Interviewer: Exposed aromatic side chains, backbone groups and acidic residues share one site on this DUF402 domain-containing protein. A binder has to cover greasy surface while satisfying the polar groups beside it.

The target is: MRQRLIDRAKRALIRRLRTRYEMIQPIPTQGMFNFRCHENCVQYVRDRPGERLGIVETIYVDGDFPILHYLVHDLAAGTYREVTLGWLAPQHEYYLIRPVHPSDFDRIHAEFSRARADWAEEFVGWFGRAVLRIKPEDVL

The starting 94-residue minibinder is: MSKFEKILKSLEKYKDSEDFHKDIFKELKELGGGLEEANITRVQRKGNILELIIKAKVSDPDEFIKVLKKEFKKLIKKIKSKKGIVSVKFRLKV

Co-folded model of the target and the binder:
Amino acid sequence: MRQRLIDRAKRALIRRLRTRYEMIQPIPTQGMFNFRCHENCVQYVRDRPGERLGIVETIYVDGDFPILHYLVHDLAAGTYREVTLGWLAPQHEYYLIRPVHPSDFDRIHAEFSRARADWAEEFVGWFGRAVLRIKPEDVL
Amino acid sequence: MSKFEKILKSLEKYKDSEDFHKDIFKELKELGGGLEEANITRVQRKGNILELIIKAKVSDPDEFIKVLKKEFKKLIKKIKSKKGIVSVKFRLKV
């Protein structure tokens, strides 16, 4: 039961992404930070104060797996930079969700965790979370 | 415990993700099979269990998988291979 509810939530999330969100293609970027994408993005932006850079929340789809993932937003060019996965970017469908406000950069892990929990709660009800102990990271 | 396992278990202690990537890439390249690229695509902590997925672009997937299984059999939960990309799910007790 638990795994079936998780798989159903993932499929519903992917359907939501494909029907309601803009698919984007980020640019593979050097400086391959291969985990902690949200912290990598903050450090990348802070290392480049002369560039007009922001951070965006995305979800990418890898097969049947939606994954909460942050990218750098090149505001001048209107492009997105994959500063974590690099060369793997063409392997995934990326869906643009929302900008991350600069006021959240100092607590970016908390913002990431909140976003992950909010997404999971939309697709996993009280029973799945409280009784079946489905965690946000089980979904995305 | 191998160097590879020690590096993976130290994931959270690395200050710079690029240093972690370099250390993992070095260990994977030493396996053979013609490693071209590698990235960690997912990390999940469940209590004292760490699960992670590494994707590796290799020129000889069969050789790479053979050596992976030989060296890291007890750490590997799943291996997939398609079009020169080997996807390995590791499970470690931390």

Designer: Every structure and binding outcome here is a prediction, with nothing measured. Each variant is compared with the baseline, the best design so far. Residues belong to the binder unless I assign them to the target.

Interviewer: How does the A38M variant bind compared with the start?

Designer: More weakly, by prediction, so alanine stays. A38, in the first strand, has no steady target contact, and methionine leaves the binding pose uncertain. The contacts don't explain why.

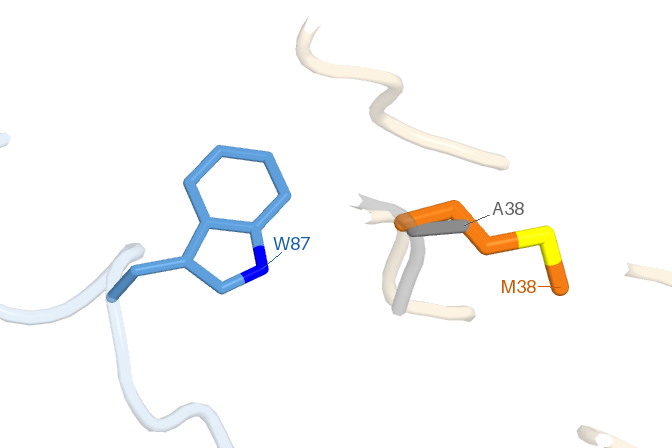
A38M near target W87, with the old side chain gray, the new one orange and target residues blue. In every panel, a dashed line is a polar contact in that particular model; a bond that most other predictions lack is treated as absent in the text.

Interviewer: Is E37K with K57L a gain-of-binding variant?

Designer: Yes, it gains predicted binding and becomes the baseline. Position 37, in the first strand, rests against target W87 before and after. In the second strand, K57 has no steady partner, whereas L57 also meets W87. Leucine plausibly suits that broad ring, but neither replacement can take sole credit.

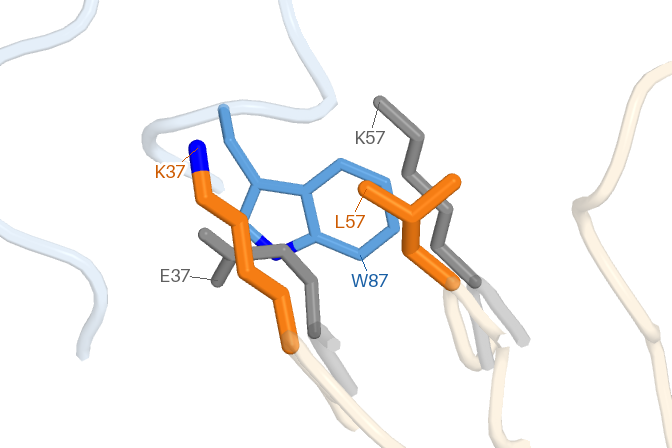
E37K and K57L beside target W87.

Interviewer: True or false: Q44L strengthens binding.

Designer: False; predicted binding is essentially unchanged, so Q44 stays. This first-strand glutamine hydrogen-bonds to the backbone of target E137, while leucine simply lies against that residue. The bond appears dispensable.

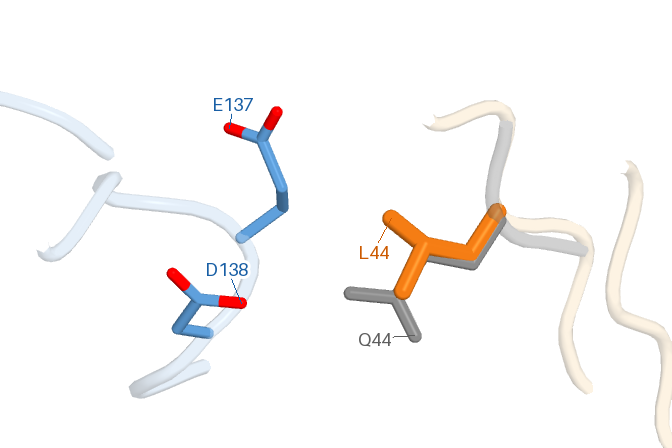
Q44L with target E137 and D138.

Interviewer: Does binding get worse or better with N39R?

Designer: Better, the prediction says, and R39 joins the baseline. In the first strand, N39 hydrogen-bonds to the backbone of target M32, T84 and L85. Arginine keeps the M32 and T84 bonds and lies against target F33, W87 and L88. Its long chain probably covers hydrophobic surface while its tip still donates hydrogen bonds. E18 also gains contact with target F33, and H21 with target F35.

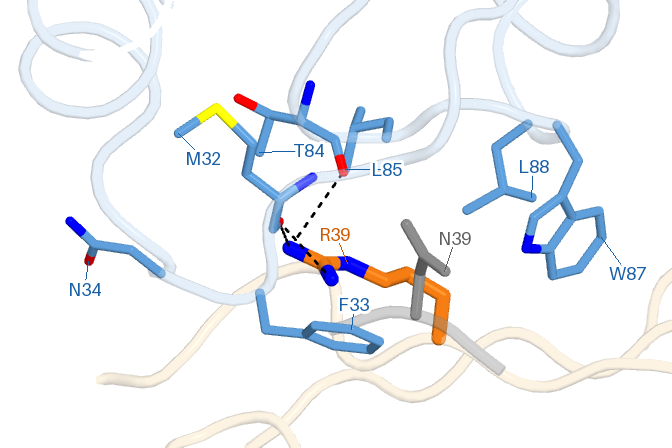
N39R among target M32, F33, T84, L85, W87 and L88.

Interviewer: R42W with A56Y: keep or toss?

Designer: Toss; predicted binding worsens sharply, with no reliable pose. First-strand R42 sits near the like charge of target R116, and second-strand A56 only grazes target W87. Removing repulsion sounds helpful, but either large ring may be hard to accommodate.

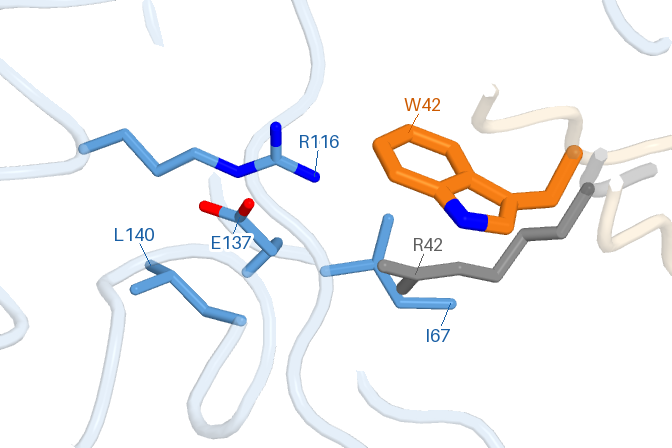
R42W with target I67, R116, E137 and L140.

Interviewer: What does R39F with I85V do to binding?

Designer: It greatly weakens modelled binding and leaves the placement uncertain. Phenylalanine cannot supply R39's hydrogen bonds to the target backbone, while valine shortens fourth-strand I85, which touches target W87 and Q91. Either could matter.

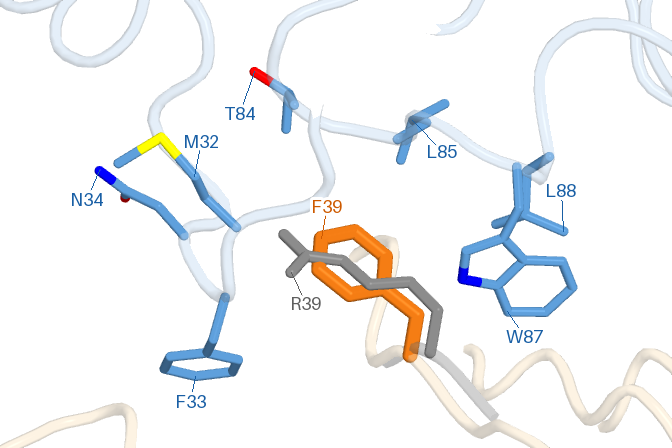
R39F among target M32, F33, T84, W87 and L88.

Interviewer: How does S17F compare with the baseline?

Designer: It is expected to bind far more weakly. The loop residue S17 sits against target F33, and phenylalanine yields no dependable pose. There may be too little room for another ring.

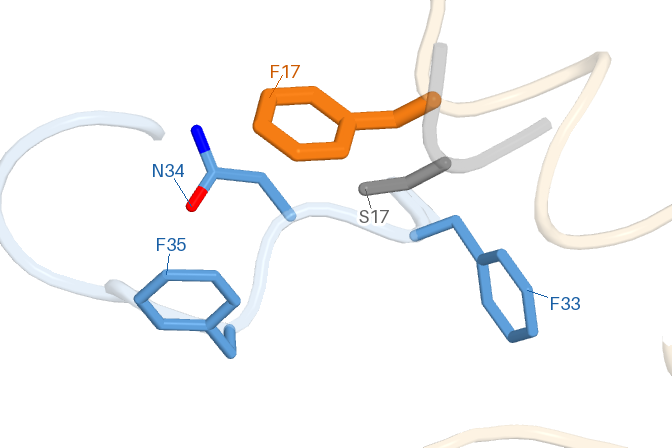
S17F beside target F33, N34 and F35.

Interviewer: Does E18W with K37Q count as a gain?

Designer: No, it loses much predicted binding. Position 18, in the second helix, still touches target F33, and Q37 even adds a hydrogen bond to target W87. However, H21 leaves target F35, and R39 loses its bonds to target M32 and T84. Those indirect losses may outweigh the new bond.

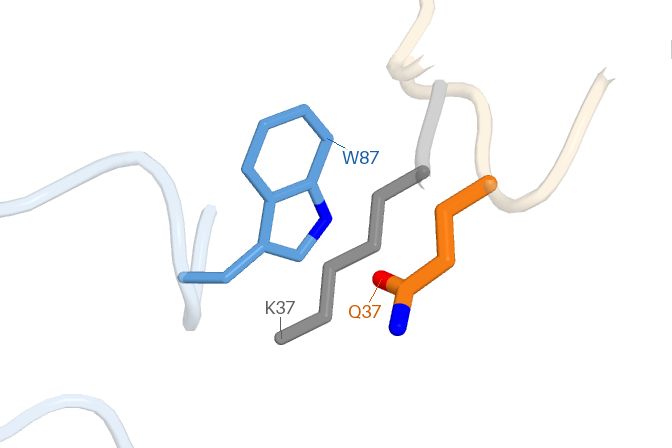
K37Q beside target W87.

Interviewer: True or false: L57P strengthens binding.

Designer: False; computed binding gets far weaker, with no trustworthy pose. Proline removes the leucine that meets target W87. It also lacks a backbone NH and restricts backbone angles, so it may distort the strand.

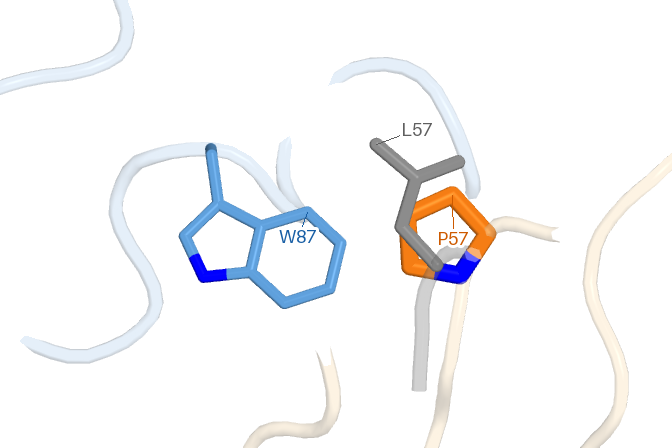
L57P near target W87, with the variant laid onto the baseline's pose.

Interviewer: Worse or better with T41E?

Designer: Much worse, as modelled. First-strand T41 nestles against target L85, and the glutamate variant cannot be placed reliably. A longer, charged side chain probably fits poorly beside that leucine.

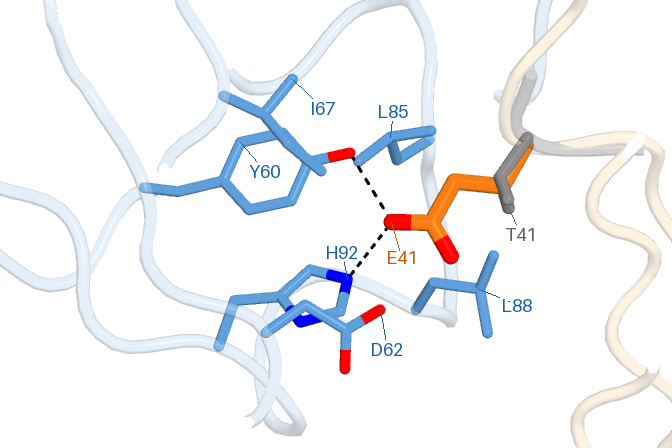
T41E with target Y60, D62 and L85.

Interviewer: E18S with I85F: keep or toss?

Designer: Toss; predicted binding falls steeply. F85 adds target L88 to its neighbors, K46 reaches target E137, and K80 reaches target F65. But S18 lets go of target F33, and H21 of target F35. The new contacts apparently fail to compensate, though the blame can't be divided between the replacements.

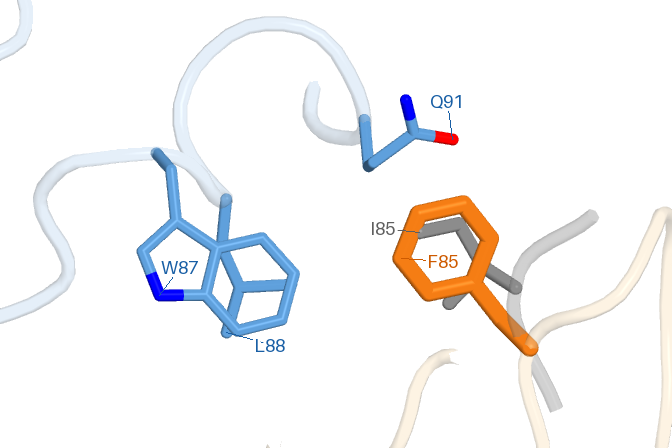
I85F with target W87, L88 and Q91.

Interviewer: What does I40M do?

Designer: It weakens predicted binding severely. Either side chain reaches target F35 from the first strand, but with methionine, H21 loses target F33 and F35, and R39 loses its bond to target M32. The stiffer, branched isoleucine may help hold these contacts in place.

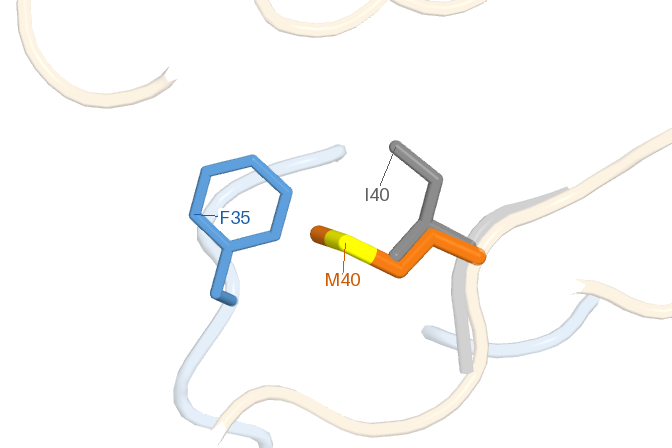
I40M beside target F35.

Interviewer: Describe how R39P with R42F binds relative to the baseline.

Designer: Far more weakly, by prediction, and without a convincing pose. Proline cannot reproduce R39's hydrogen bonds or reach, and may bend the strand. Phenylalanine removes the charge near target R116, but its separate effect is unknown.

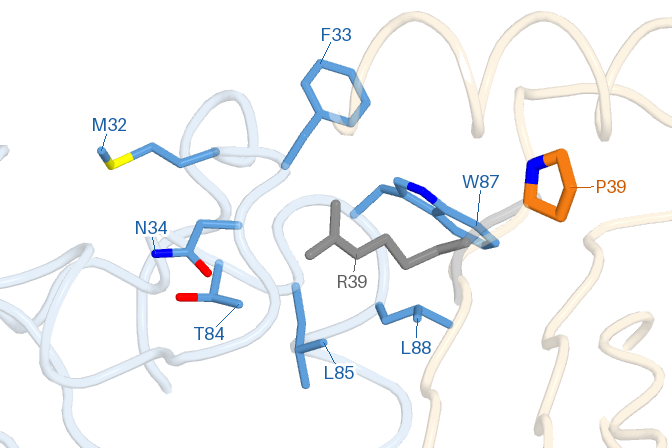
R39P near target M32, T84 and W87, with the variant laid onto the baseline's pose.

Interviewer: Should A38Y be considered a gain-of-binding variant?

Designer: Yes, the predicted gain is large, and it becomes the baseline. Tyrosine, like alanine, only brushes target W87. Elsewhere, the loop residue K15 gains contact with target N34 and F35 and a salt bridge to target E39, while H21 loses target F35. The effect therefore looks indirect. Bulk alone is a poor explanation, since methionine here sets the starting design back.

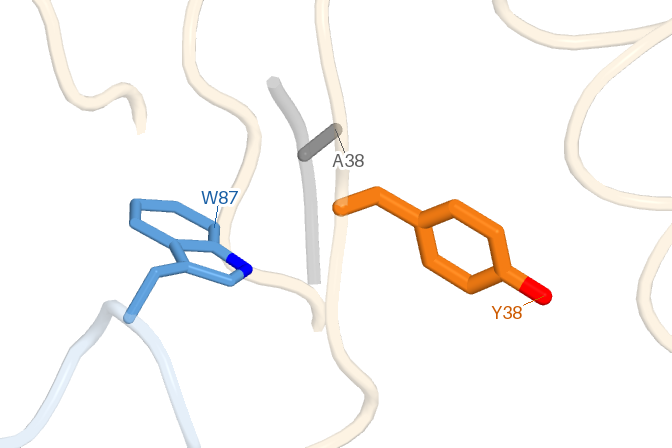
A38Y near target W87.

Interviewer: True or false: D16S strengthens binding.

Designer: False; modelled binding gets much weaker. The loop residue D16 touches and hydrogen-bonds to target N34, despite the like charge of target E39 nearby. Serine holds no steady contact, the pose shifts, and K15 loses its packing and salt bridge. Aspartate probably anchors this loop.

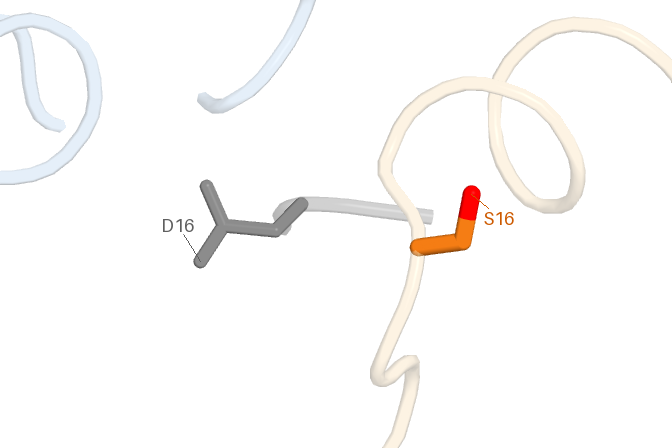
D16S, with the old binder laid onto the new pose and no target residue close enough to draw.

Interviewer: Does E18S with L57F make binding worse or better?

Designer: Most likely neither, going by the prediction, so the baseline stands. S18 still meets target F33, and F57 still meets target W87. R42 loses both its proximity to target R116 and its bond to the backbone of target E137, changes that may offset each other.

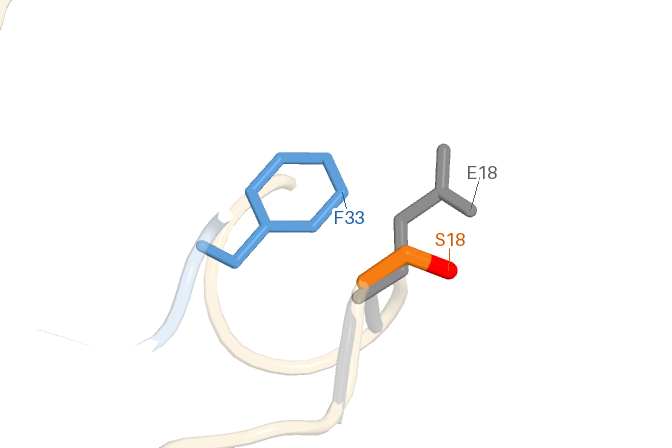
E18S beside target F33.

Interviewer: Q44Y: keep or toss?

Designer: Either; predicted binding is about the same, and glutamine stays. Q44 now rests against target E137, which tyrosine only skims. As with leucine, the position seems tolerant.

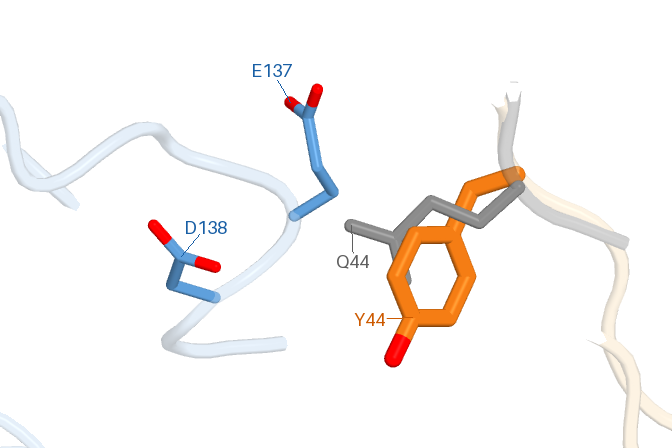
Q44Y with target E137 and D138.

Interviewer: What does K15H do to binding?

Designer: Nothing notable; computed binding holds steady, and K15 stays. Histidine gives up the salt bridge to target E39, but still touches target N34 and F35, hydrogen-bonds to N34, and adds target R36. The salt bridge seems replaceable.

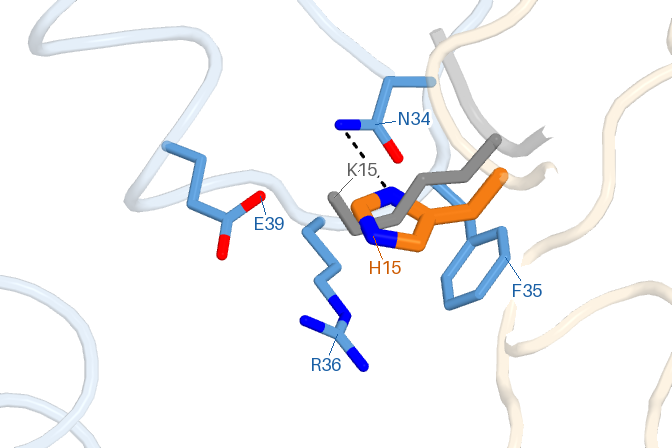
K15H with target N34, F35, R36 and E39.

Interviewer: How does H21Y bind compared with the baseline?

Designer: About equally, by prediction, so histidine stays. From the second helix, either ring lies against target F33 and hydrogen-bonds to its backbone. D16 loses its packing against target N34, at no evident cost.

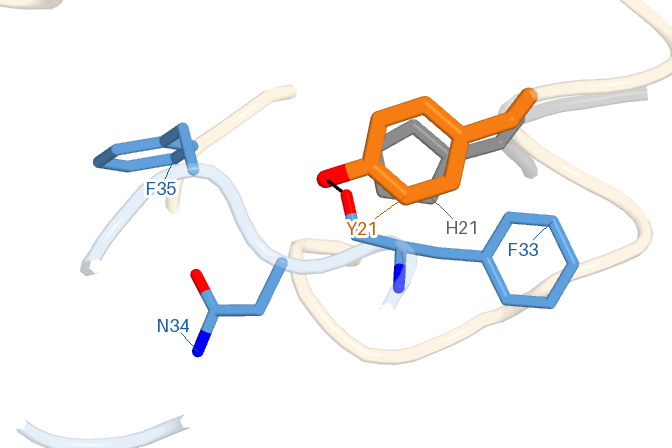
H21Y beside target F33, N34 and F35.

Interviewer: Which design comes out best overall?

Designer: The one carrying E37K, A38Y, N39R and K57L. It is predicted to bind far better than the start, with a confidently modelled interface.

Its sequence is: MSKFEKILKSLEKYKDSEDFHKDIFKELKELGGGLEKYRITRVQRKGNILELIIKALVSDPDEFIKVLKKEFKKLIKKIKSKKGIVSVKFRLKV

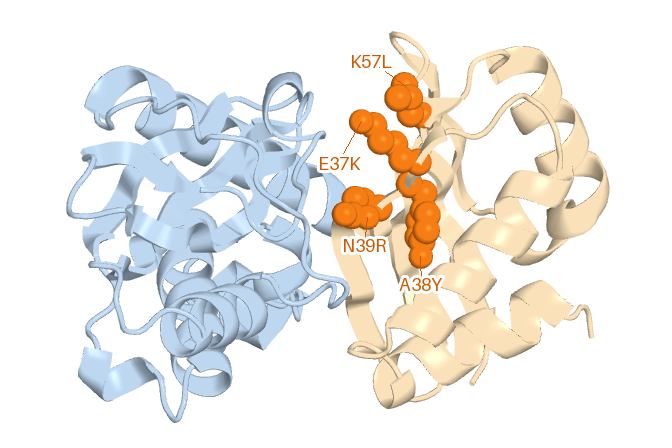
The whole final complex, with the target pale blue, the binder pale orange and side chains that differ from the start as orange spheres.

Interviewer: What does this target want from a binder?

Designer: The predictions favor covering two target loops, one bearing F33 and F35 and the other L85, W87 and L88, while hydrogen-bonding to their backbones. On the binder, that means arginine at 39 for reach and hydrogen bonds, compact branched residues at 40 and 41, and K37 paired with a hydrophobic residue at 57 against target W87. They also favor tyrosine at 38, apparently indirectly, aspartate at 16 against target N34, lysine or histidine at 15, and a hydrogen-bonding ring at 21. Position 44 is permissive. K46 and K55 form salt bridges with target D138 and D62, respectively, though no variant tests them.

The predictions disfavor proline in the contacting strands, phenylalanine at 17, glutamate at 41 and methionine at 40. Aromatics at 39 or 42 are suspect too, though they appear only in paired replacements. A nearby like charge is not reason enough to replace a residue, and a new contact is worth little if the hold on the target loops loosens.